# Side-chain changes in a minibinder against centromere protein S

Target, centromere protein S from leotiomyceta: MADATSQDDRERLKSALWFAVGKIVDEEALNRGMNATPQFIGALTELVWAQIENISIDLETFASHAGRSTVTTADVLLLARKNPDLQQIMQTYVDECKAQKASK

Starting binder: SVEKLVELLKEAGGGDSPVAKMLLALFLAQIVNEKNPITRSILLKALIELLGGDYDAVDEAVDDVYEQNPDDPENKELYEKLKAAIKEAREN

Predicted structure:
């Protein structure tokens, strides 16, 4: 994290997301013989960003509630609590990681 | 806080971080639930671009998480959807 401040990194990441979304949307619009508006690209970027930010807040909240400053696999499992199929996949992965540590 | 999340996600491709790989798998699963394949491709590409454009790291994280879960048909279906979405995003 050579020159990172949280605000500078946030702006950089959001700009990268906007650029990626704009590039991808333009390519898809060209394949369909259409043009995407800057307003559509901006709105989609904001929706994606908000989702990422909400997940970040949840993870920090879960870790803090447990008295930790770091995110663990338990916190990620809580994020998946409303998707049982995904949560089971992740739980099995966690169990395998623990078994590998214990045997190695 | 988003910066820490992105840094954590980048560990999925470069190290042995179960947390990072699980979190990446979570984002990918949410993306593949998008019914519109164009929107799904856009979201996936945008996520990978935030991670530095490393499609191989994302693909490996899915393999690592799924290879521990071979026995449920719904889990296999999710894995296949994830792999197909990553391949589609890489190839456009």
């Amino acid at each position: 994290m050579a020159d990172a401040t949280s605000q500078d990194d946030r702006e950089r990441l959001k700009s990268a997301l906007w650029f990626a979304v704009g590039k991808i949307v333009d390519e898809e619009a060209l394949n369909r013989g259409m043009n995407a508006t800057p307003q559509f690209i901006g709105a989609l970027t904001e929706l994606v960003w908000a989702q990422i930010e909400n997940i970040s807040i949840d993870l920090e909240t879960f870790a803090s509630h447990a008295g930790r400053s770091t995110v663990t696999t338990a916190d990620v499992l809580l994020l998946a609590r409303k998707n049982p199929d995904l949560q089971q996949i992740m739980q099995t992965y966690v169990d395998e990681c623990k078994a590998q540590k214990a045997s190695k | 806080s988003v910066e820490k999340l992105v840094e954590l996600l980048k560990e999925a491709g470069g190290g042995d971080s179960p947390v990072a790989k699980m979190l990446l798998a979570l984002f990918l699963a949410q993306i593949v639930n998008e019914k519109n394949p164009i929107t799904r491709s856009i979201l996936l590409k945008a996520l990978i671009e935030l991670l530095g454009g490393d499609y191989d790291a994302v693909d490996e994280a899915v393999d690592d998480v799924y290879e521990q879960n071979p026995d449920d048909p719904e889990n296999k279906e999710l894995y296949e959807k994830l792999k197909a979405a990553i391949k589609e995003a890489r190839e456009n």

Every structure and effect reported here rests on a computed prediction of the interface, not on measurement.

## Contacts across the binder's helices

The first mutant, K21P/L23F, alters binder helix 2, where K21 grazes target Y93 and L23 rests on target L59. It ranks far lower than the starting design, which remains the template. No reliable complex is predicted. Proline may disrupt the helix or phenylalanine may crowd the interface, but the two effects cannot be separated.

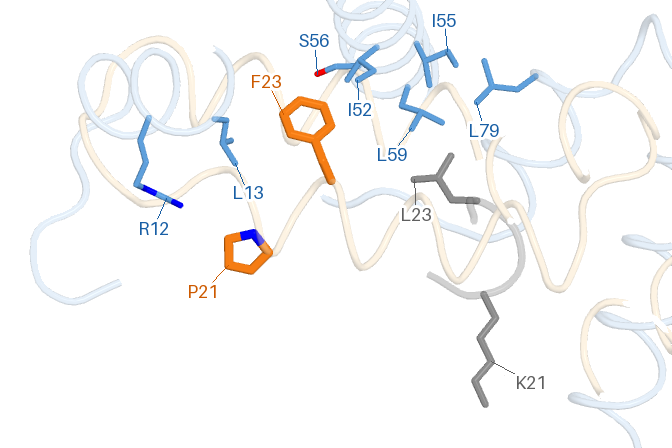
K21P/L23F is overlaid on the template's pose near target I55, S56 and L59, with old side chains gray, new ones orange and target residues blue. Only one of the repeated predictions is pictured each time, with dashes for its possible hydrogen bonds; the discussion ignores those that don't recur across predictions.

In V6K/V65I/N92Q, the original V6 touches target L13, V65 touches target Y93, and N92 lies at the edge of target E27 and E28. Predicted binding is much weaker. The binder again cannot be placed with confidence, and a charge against hydrophobic target L13 is one plausible cause.

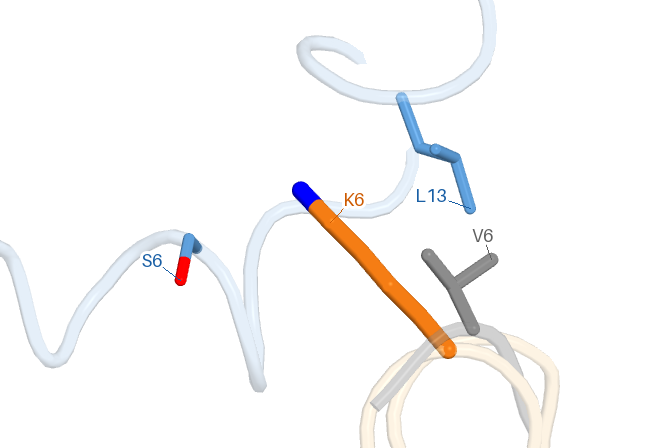
V6K is shown with target S6 and L13.

Q30N/L50F/Y66F replaces a glutamine that skims target I55, a leucine against target L13 and L17, and a tyrosine with no consistent partner. The mutant ranks higher and becomes the template. Binder F50 lies on target A16 and L17, F66 reaches target I89, and N30 makes no lasting contact. Either phenylalanine may improve hydrophobic packing, though no change is tested alone.

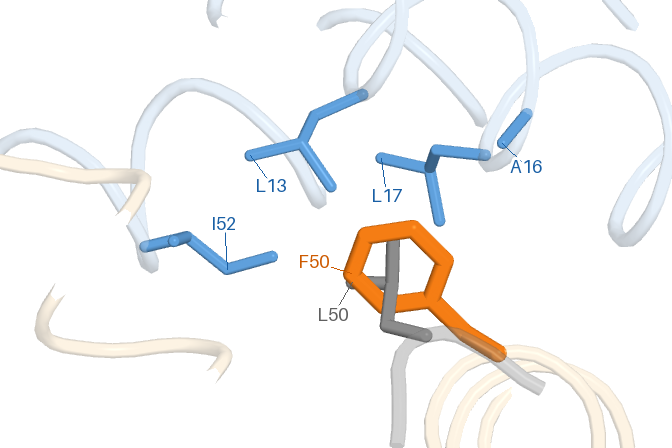
L50F is shown with target L13, A16, L17 and I52.

L5T/A29S changes a helix 1 leucine that contacts target I52, I55 and S56, and a helix 2 alanine just within reach of target L86. The pair is expected to help and is carried forward. Binder T5 forms a hydrogen bond to target S56, while S29 stays peripheral. A small polar partner may suit the target serine better than leucine does, although A29S could also contribute.

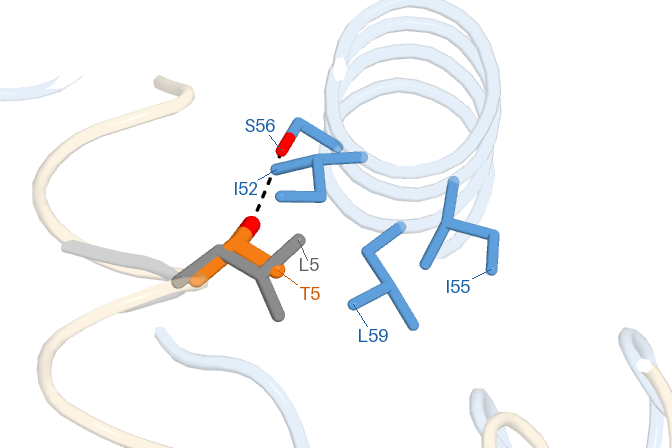
L5T is shown with target I52, I55, S56 and L59.

F27W enlarges a helix 2 ring that sits against target Q51, I52 and I55. Predicted binding is weaker. The tryptophan contacts target V48 and I52 and forms a hydrogen bond to Q51, but leaves I55. The new bond apparently does not make up for a poorer fit on this mostly hydrophobic patch.

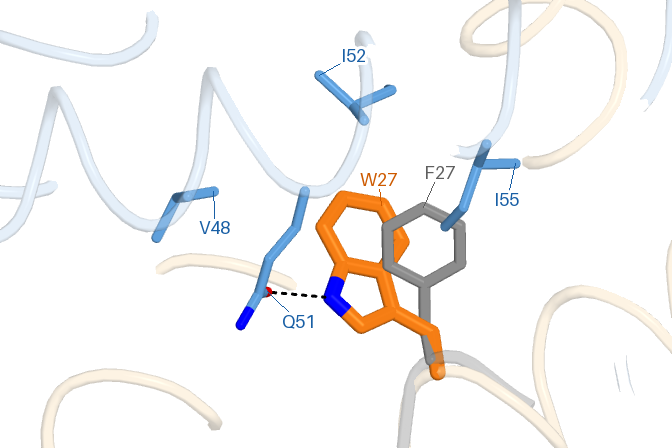
F27W is shown with target V48, Q51, I52 and I55.

E3K reverses a charge on helix 1, where the glutamate touches target D9, R10 and L13 and forms a hydrogen bond to the R10 backbone. This mutant is expected to be a stronger binder and is the new template. The lysine keeps its contact with target L13 and forms a salt bridge with D9. Pairing with that aspartate probably outweighs the repulsion from nearby target R12.

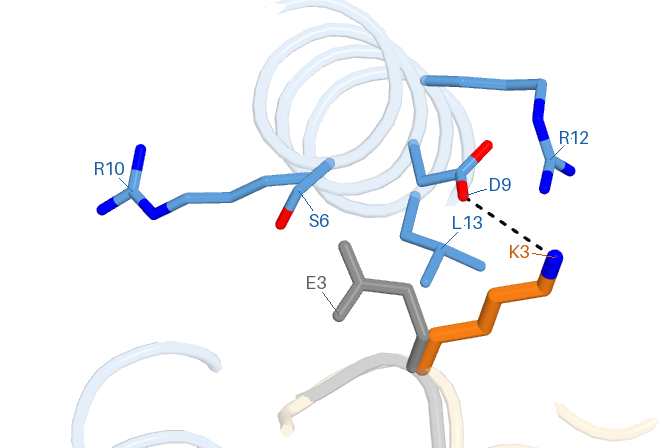
E3K is shown with target D9, R10, R12 and L13.

T5S/P18I alters the threonine bonded to target S56 and a helix 2 proline lying against target Y93 and C97. The predicted effect is negative. Binder S5 retains the hydrogen bond, and I18 keeps both partners while adding target T73. Binder E49 loses its packing against target K23, but the contacts offer no clear explanation.

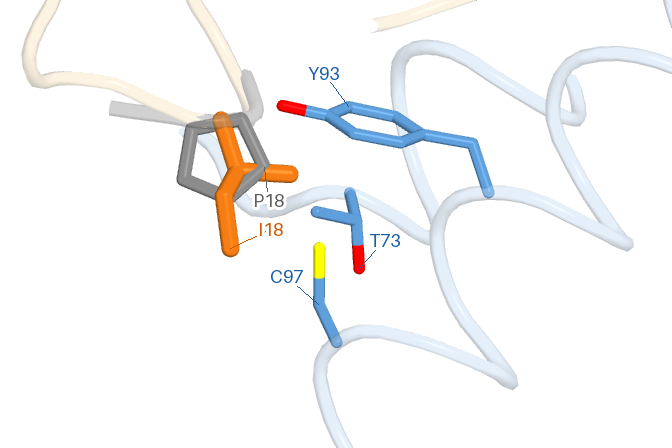
P18I is shown with target T73, Y93 and C97.

## The helix 3 face and accompanying sites

In I42L/V65K, the original I42 sits among target I24, V25 and E28, and V65 contacts target Y93. The mutant ranks far lower. Binder L42 leaves target I24 and reaches F40 and L44, while K65 lies against target I89 and Y93. The backbone bonds from binder S1 and V2 to target S56 also disappear. A charge on a hydrophobic surface or the altered branching at position 42 could be responsible.

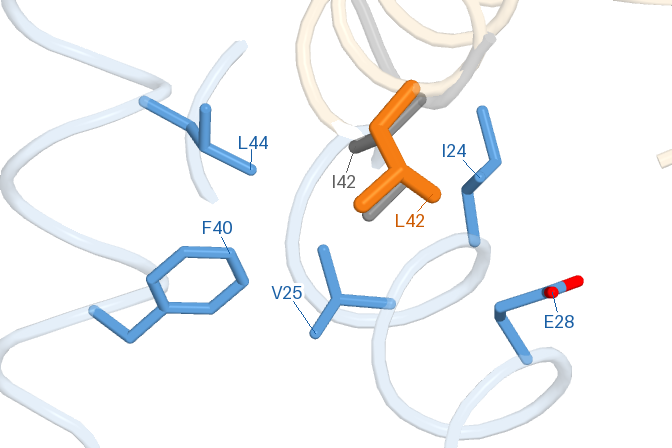
I42L is shown with target I24, V25, E28, F40 and L44.

L43W/F50V enlarges a residue touching target L44 and L47 and shrinks one covering target L13, A16 and L17. Predicted binding is about the same, and the template is retained. Binder W43 meets target V48 and Q51, whereas V50 holds only target L17. Gains at one site may offset losses at the other.

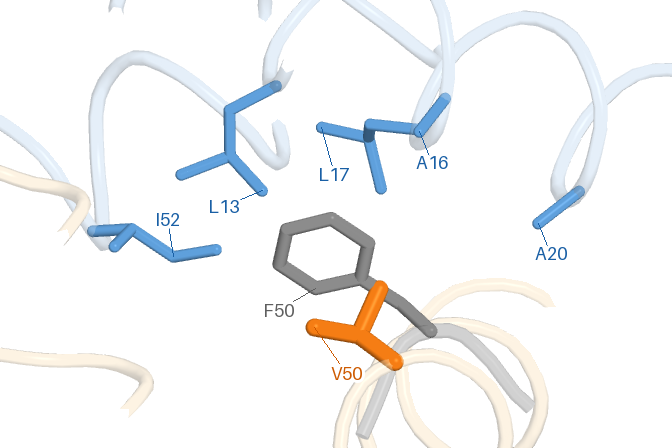
F50V is shown with target L13, A16, L17 and A20.

L26F/A46R/N92R replaces a leucine against target L79 and A80, an alanine against target V21, and the terminal asparagine, which brushes target N31. Together the changes are expected to hurt considerably. Binder F26 adds target I55 and L86, and R46 bonds to the backbone of target V21, but binder I42 loses target I24 and V25. The bulky R46 may lift helix 3 away, and binder R92 brings a like charge near target R32.

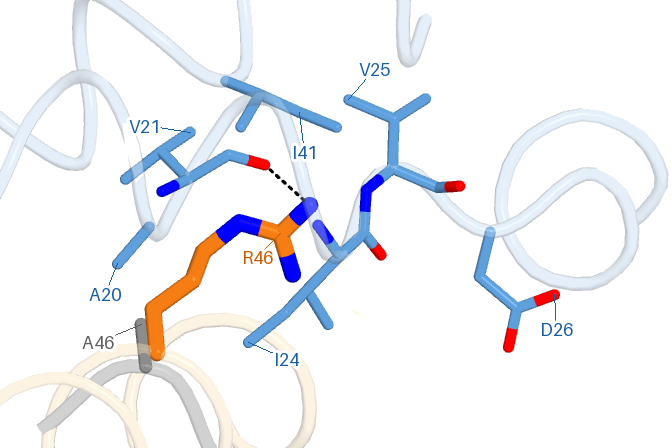
A46R is shown with target A20, V21, I24 and V25.

## The amino terminus and helix 5

S1Q/V2F alters the first two binder residues, both joined to target S56 by backbone hydrogen bonds, with V2 also touching target W49 and E53. A much weaker binder is expected. Binder Q1 contacts target S56 and E60, and F2 spreads onto target L13 and I52, but both hydrogen bonds are gone. Larger side chains may keep this end of the chain from seating properly.

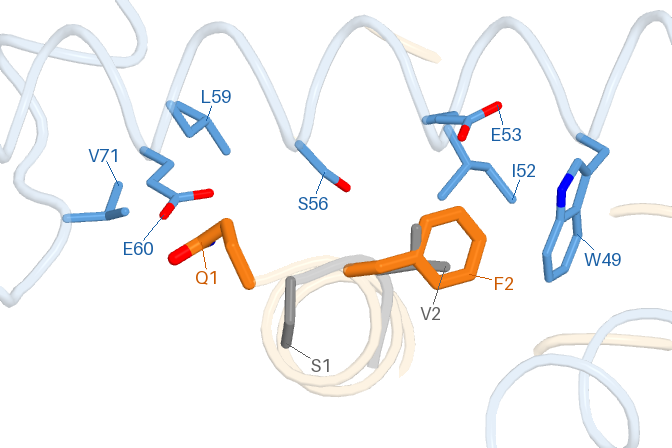
S1Q/V2F is shown with target W49, I52, E53, S56 and E60.

E74R reverses a helix 5 charge that lies beside the similarly acidic target D85. The ranking is essentially unchanged, and the change is not kept. The arginine does form a salt bridge with target D85. The pair may be too exposed to solvent to contribute much.

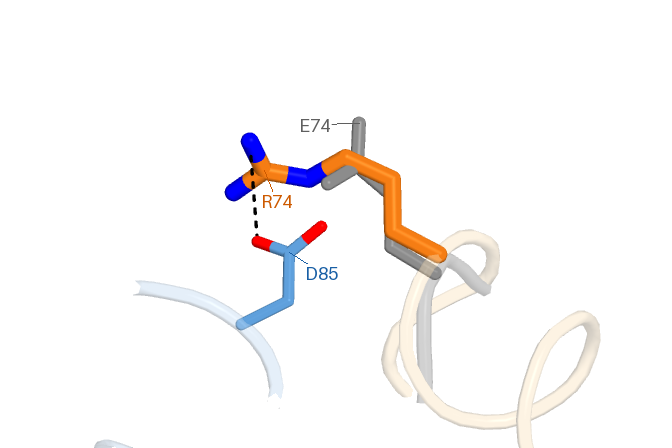
E74R is shown with target D85.

S1I/K3A/L23F replaces the serine bonded to target S56, the lysine paired with target D9, and the leucine on target L59. The predicted effect is strongly negative. Binder I1 touches target S56, I57 and E60, but both backbone bonds to S56 are lost, as is the salt bridge to D9. Binder F23 shifts to target I55. Lost polar anchoring and added bulk are both credible causes.

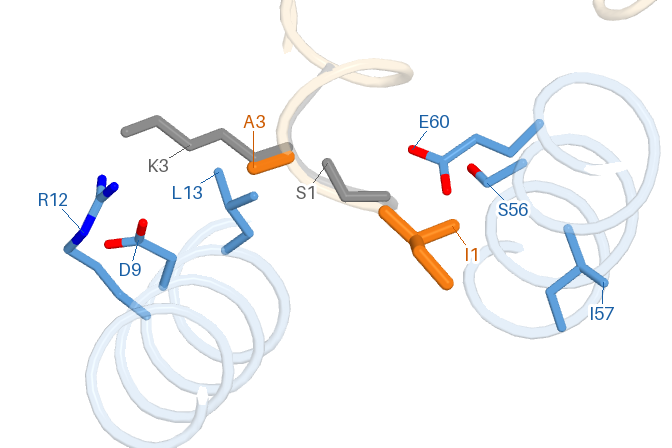
S1I and K3A are shown with target D9, L13, S56, I57 and E60.

## Helix 2 and the neighboring amino terminus

In V19A/L23V/T39I, the original V19 contacts target T72 and T73, L23 contacts target L59, and T39 only grazes target L44. The mutant ranks about level with the template, which stays. Binder A19 keeps target T73, V23 moves to target V76, and I39 reaches target F40. Positions 19 and 23 seem to tolerate smaller side chains, unless the new isoleucine masks a cost.

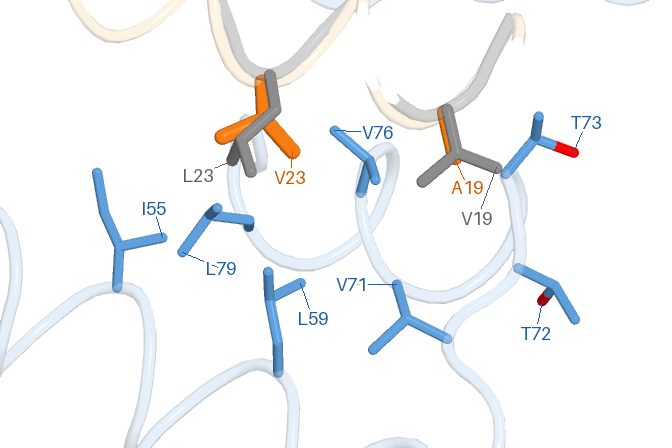
V19A and L23V are shown with target L59, T72, T73 and V76.

M22I changes a methionine enclosed by target T73, V76, L77, M90, Y93 and V94. Predicted binding is little altered, and methionine is retained. Isoleucine reaches all of these except target L77, which suggests that the pocket accepts more than one hydrophobic shape.

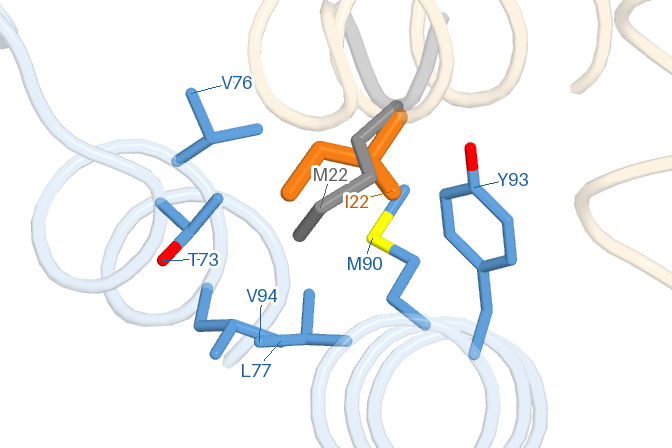
M22I is shown with target T73, V76, L77, M90, Y93 and V94.

V2W replaces the valine that touches target W49 and E53 and makes a backbone bond with S56. It ranks far lower. The tryptophan keeps target W49 but turns toward D9, R10 and L13. Both backbone bonds to target S56 vanish, and binder K3 loses target L13. This single change supports the inference that position 2 has little room for an aromatic ring.

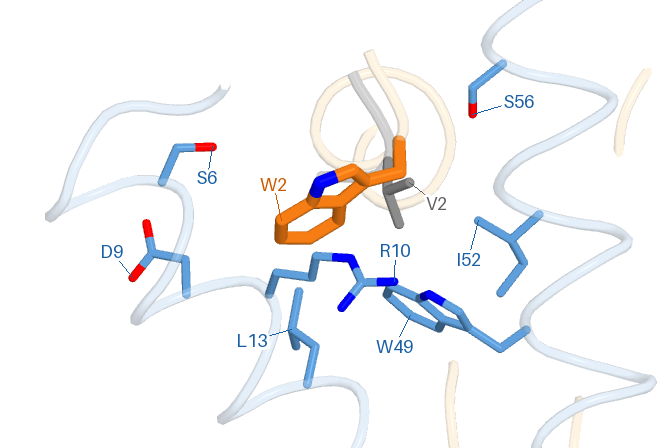
V2W is shown with target D9, R10, L13, W49 and S56.

V19H puts a polar ring in place of the valine beside target T72 and T73. The predicted effect is neutral, leaving the template as it is. Histidine keeps both partners and adds target V71, consistent with a permissive site. The backbone bonds to target S56 are lost here too, so their loss alone is unlikely to explain the large drops in other mutants.

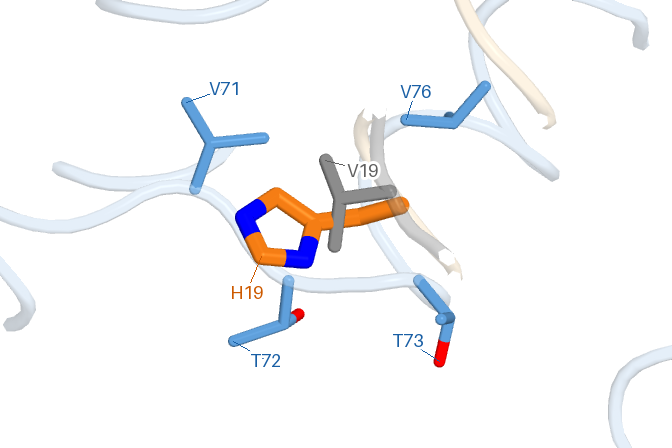
V19H is shown with target V71, T72, T73 and V76.

S29F/I38N alters a serine at the fringe of target L86 and a helix 3 isoleucine against target E28 and R32. It is expected neither to help nor to hurt and is not carried forward. Binder F29 settles on target N83 and L86, while N38 keeps only a glancing contact with target R32. The effects may cancel, or both sites may matter little.

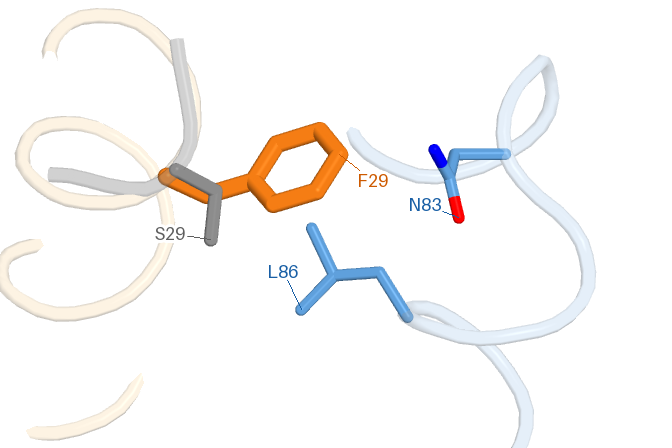
S29F is shown with target N83 and L86.

S1F places an aromatic ring on the first binder residue, whose contact is a backbone hydrogen bond with target S56. Predicted binding is far weaker. The bond survives and the ring contacts target L59, E60 and V71, although binder V2 loses target E53. These contacts do not account for so large a drop, but every mutant with a larger first residue fares similarly, suggesting a preference for a small one.

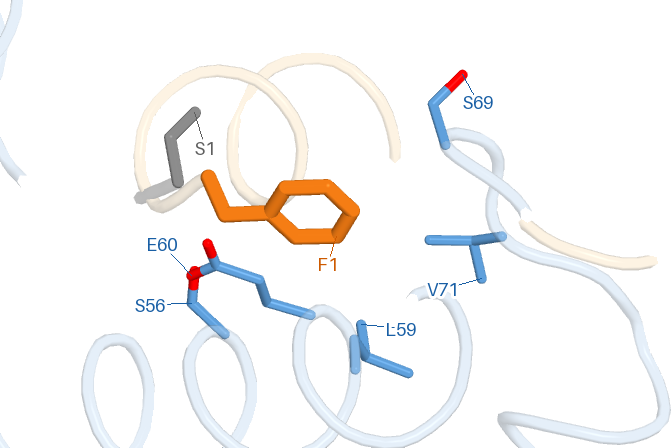
S1F is shown with target S56, L59, E60 and V71.

## The complete interface

The best design carries E3K/L5T/A29S/Q30N/L50F/Y66F. It ranks far higher than the starting binder, and its interface is predicted with confidence.

Final binder: SVKKTVELLKEAGGGDSPVAKMLLALFLSNIVNEKNPITRSILLKALIEFLGGDYDAVDEAVDDVFEQNPDDPENKELYEKLKAAIKEAREN

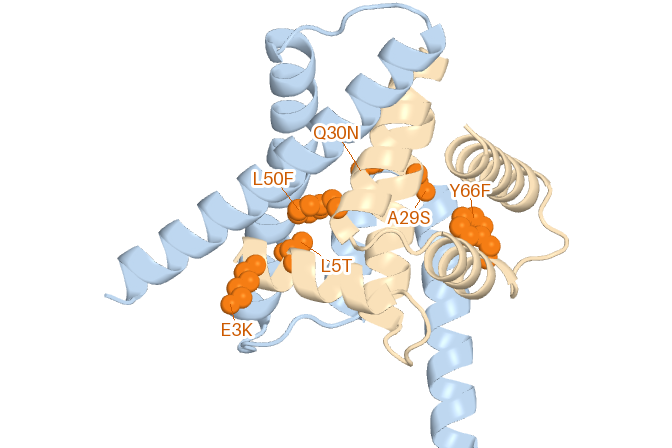
The final complex is shown with the target pale blue, the binder pale orange and side chains that differ from the start as orange spheres.

The predictions favor a compact amino terminus with well-matched polar contacts. Binder S1 and V2 make backbone bonds with target S56, T5 adds another hydrogen bond to it, and K3 pairs with target D9. Of the retained changes, only E3K has a predicted benefit shown in isolation.

Elsewhere the favored surface is mostly hydrophobic. On binder helix 2, methionine or isoleucine at position 22 fills the pocket around target V76, M90 and Y93. Binder L23 and L26 cover target L59, L79 and A80, and phenylalanine is preferred to tryptophan at position 27. On helix 3, binder I42, L43, the small A46 and F50 meet target residues including L17, V21, I24 and L44, while binder K45 and E49 form salt bridges with target E28 and K23. Binder V65 and F66 cover target Y93 and I89.

The predictions argue most directly against aromatic bulk at binder positions 1 and 2. Combined mutants also caution, less conclusively, against proline at 21, phenylalanine at 23, and long, positively charged side chains at 6, 46 and 65, which face hydrophobic target residues. Positions 19 and 74 appear tolerant, and an extra contact or salt bridge does not by itself mean stronger predicted binding.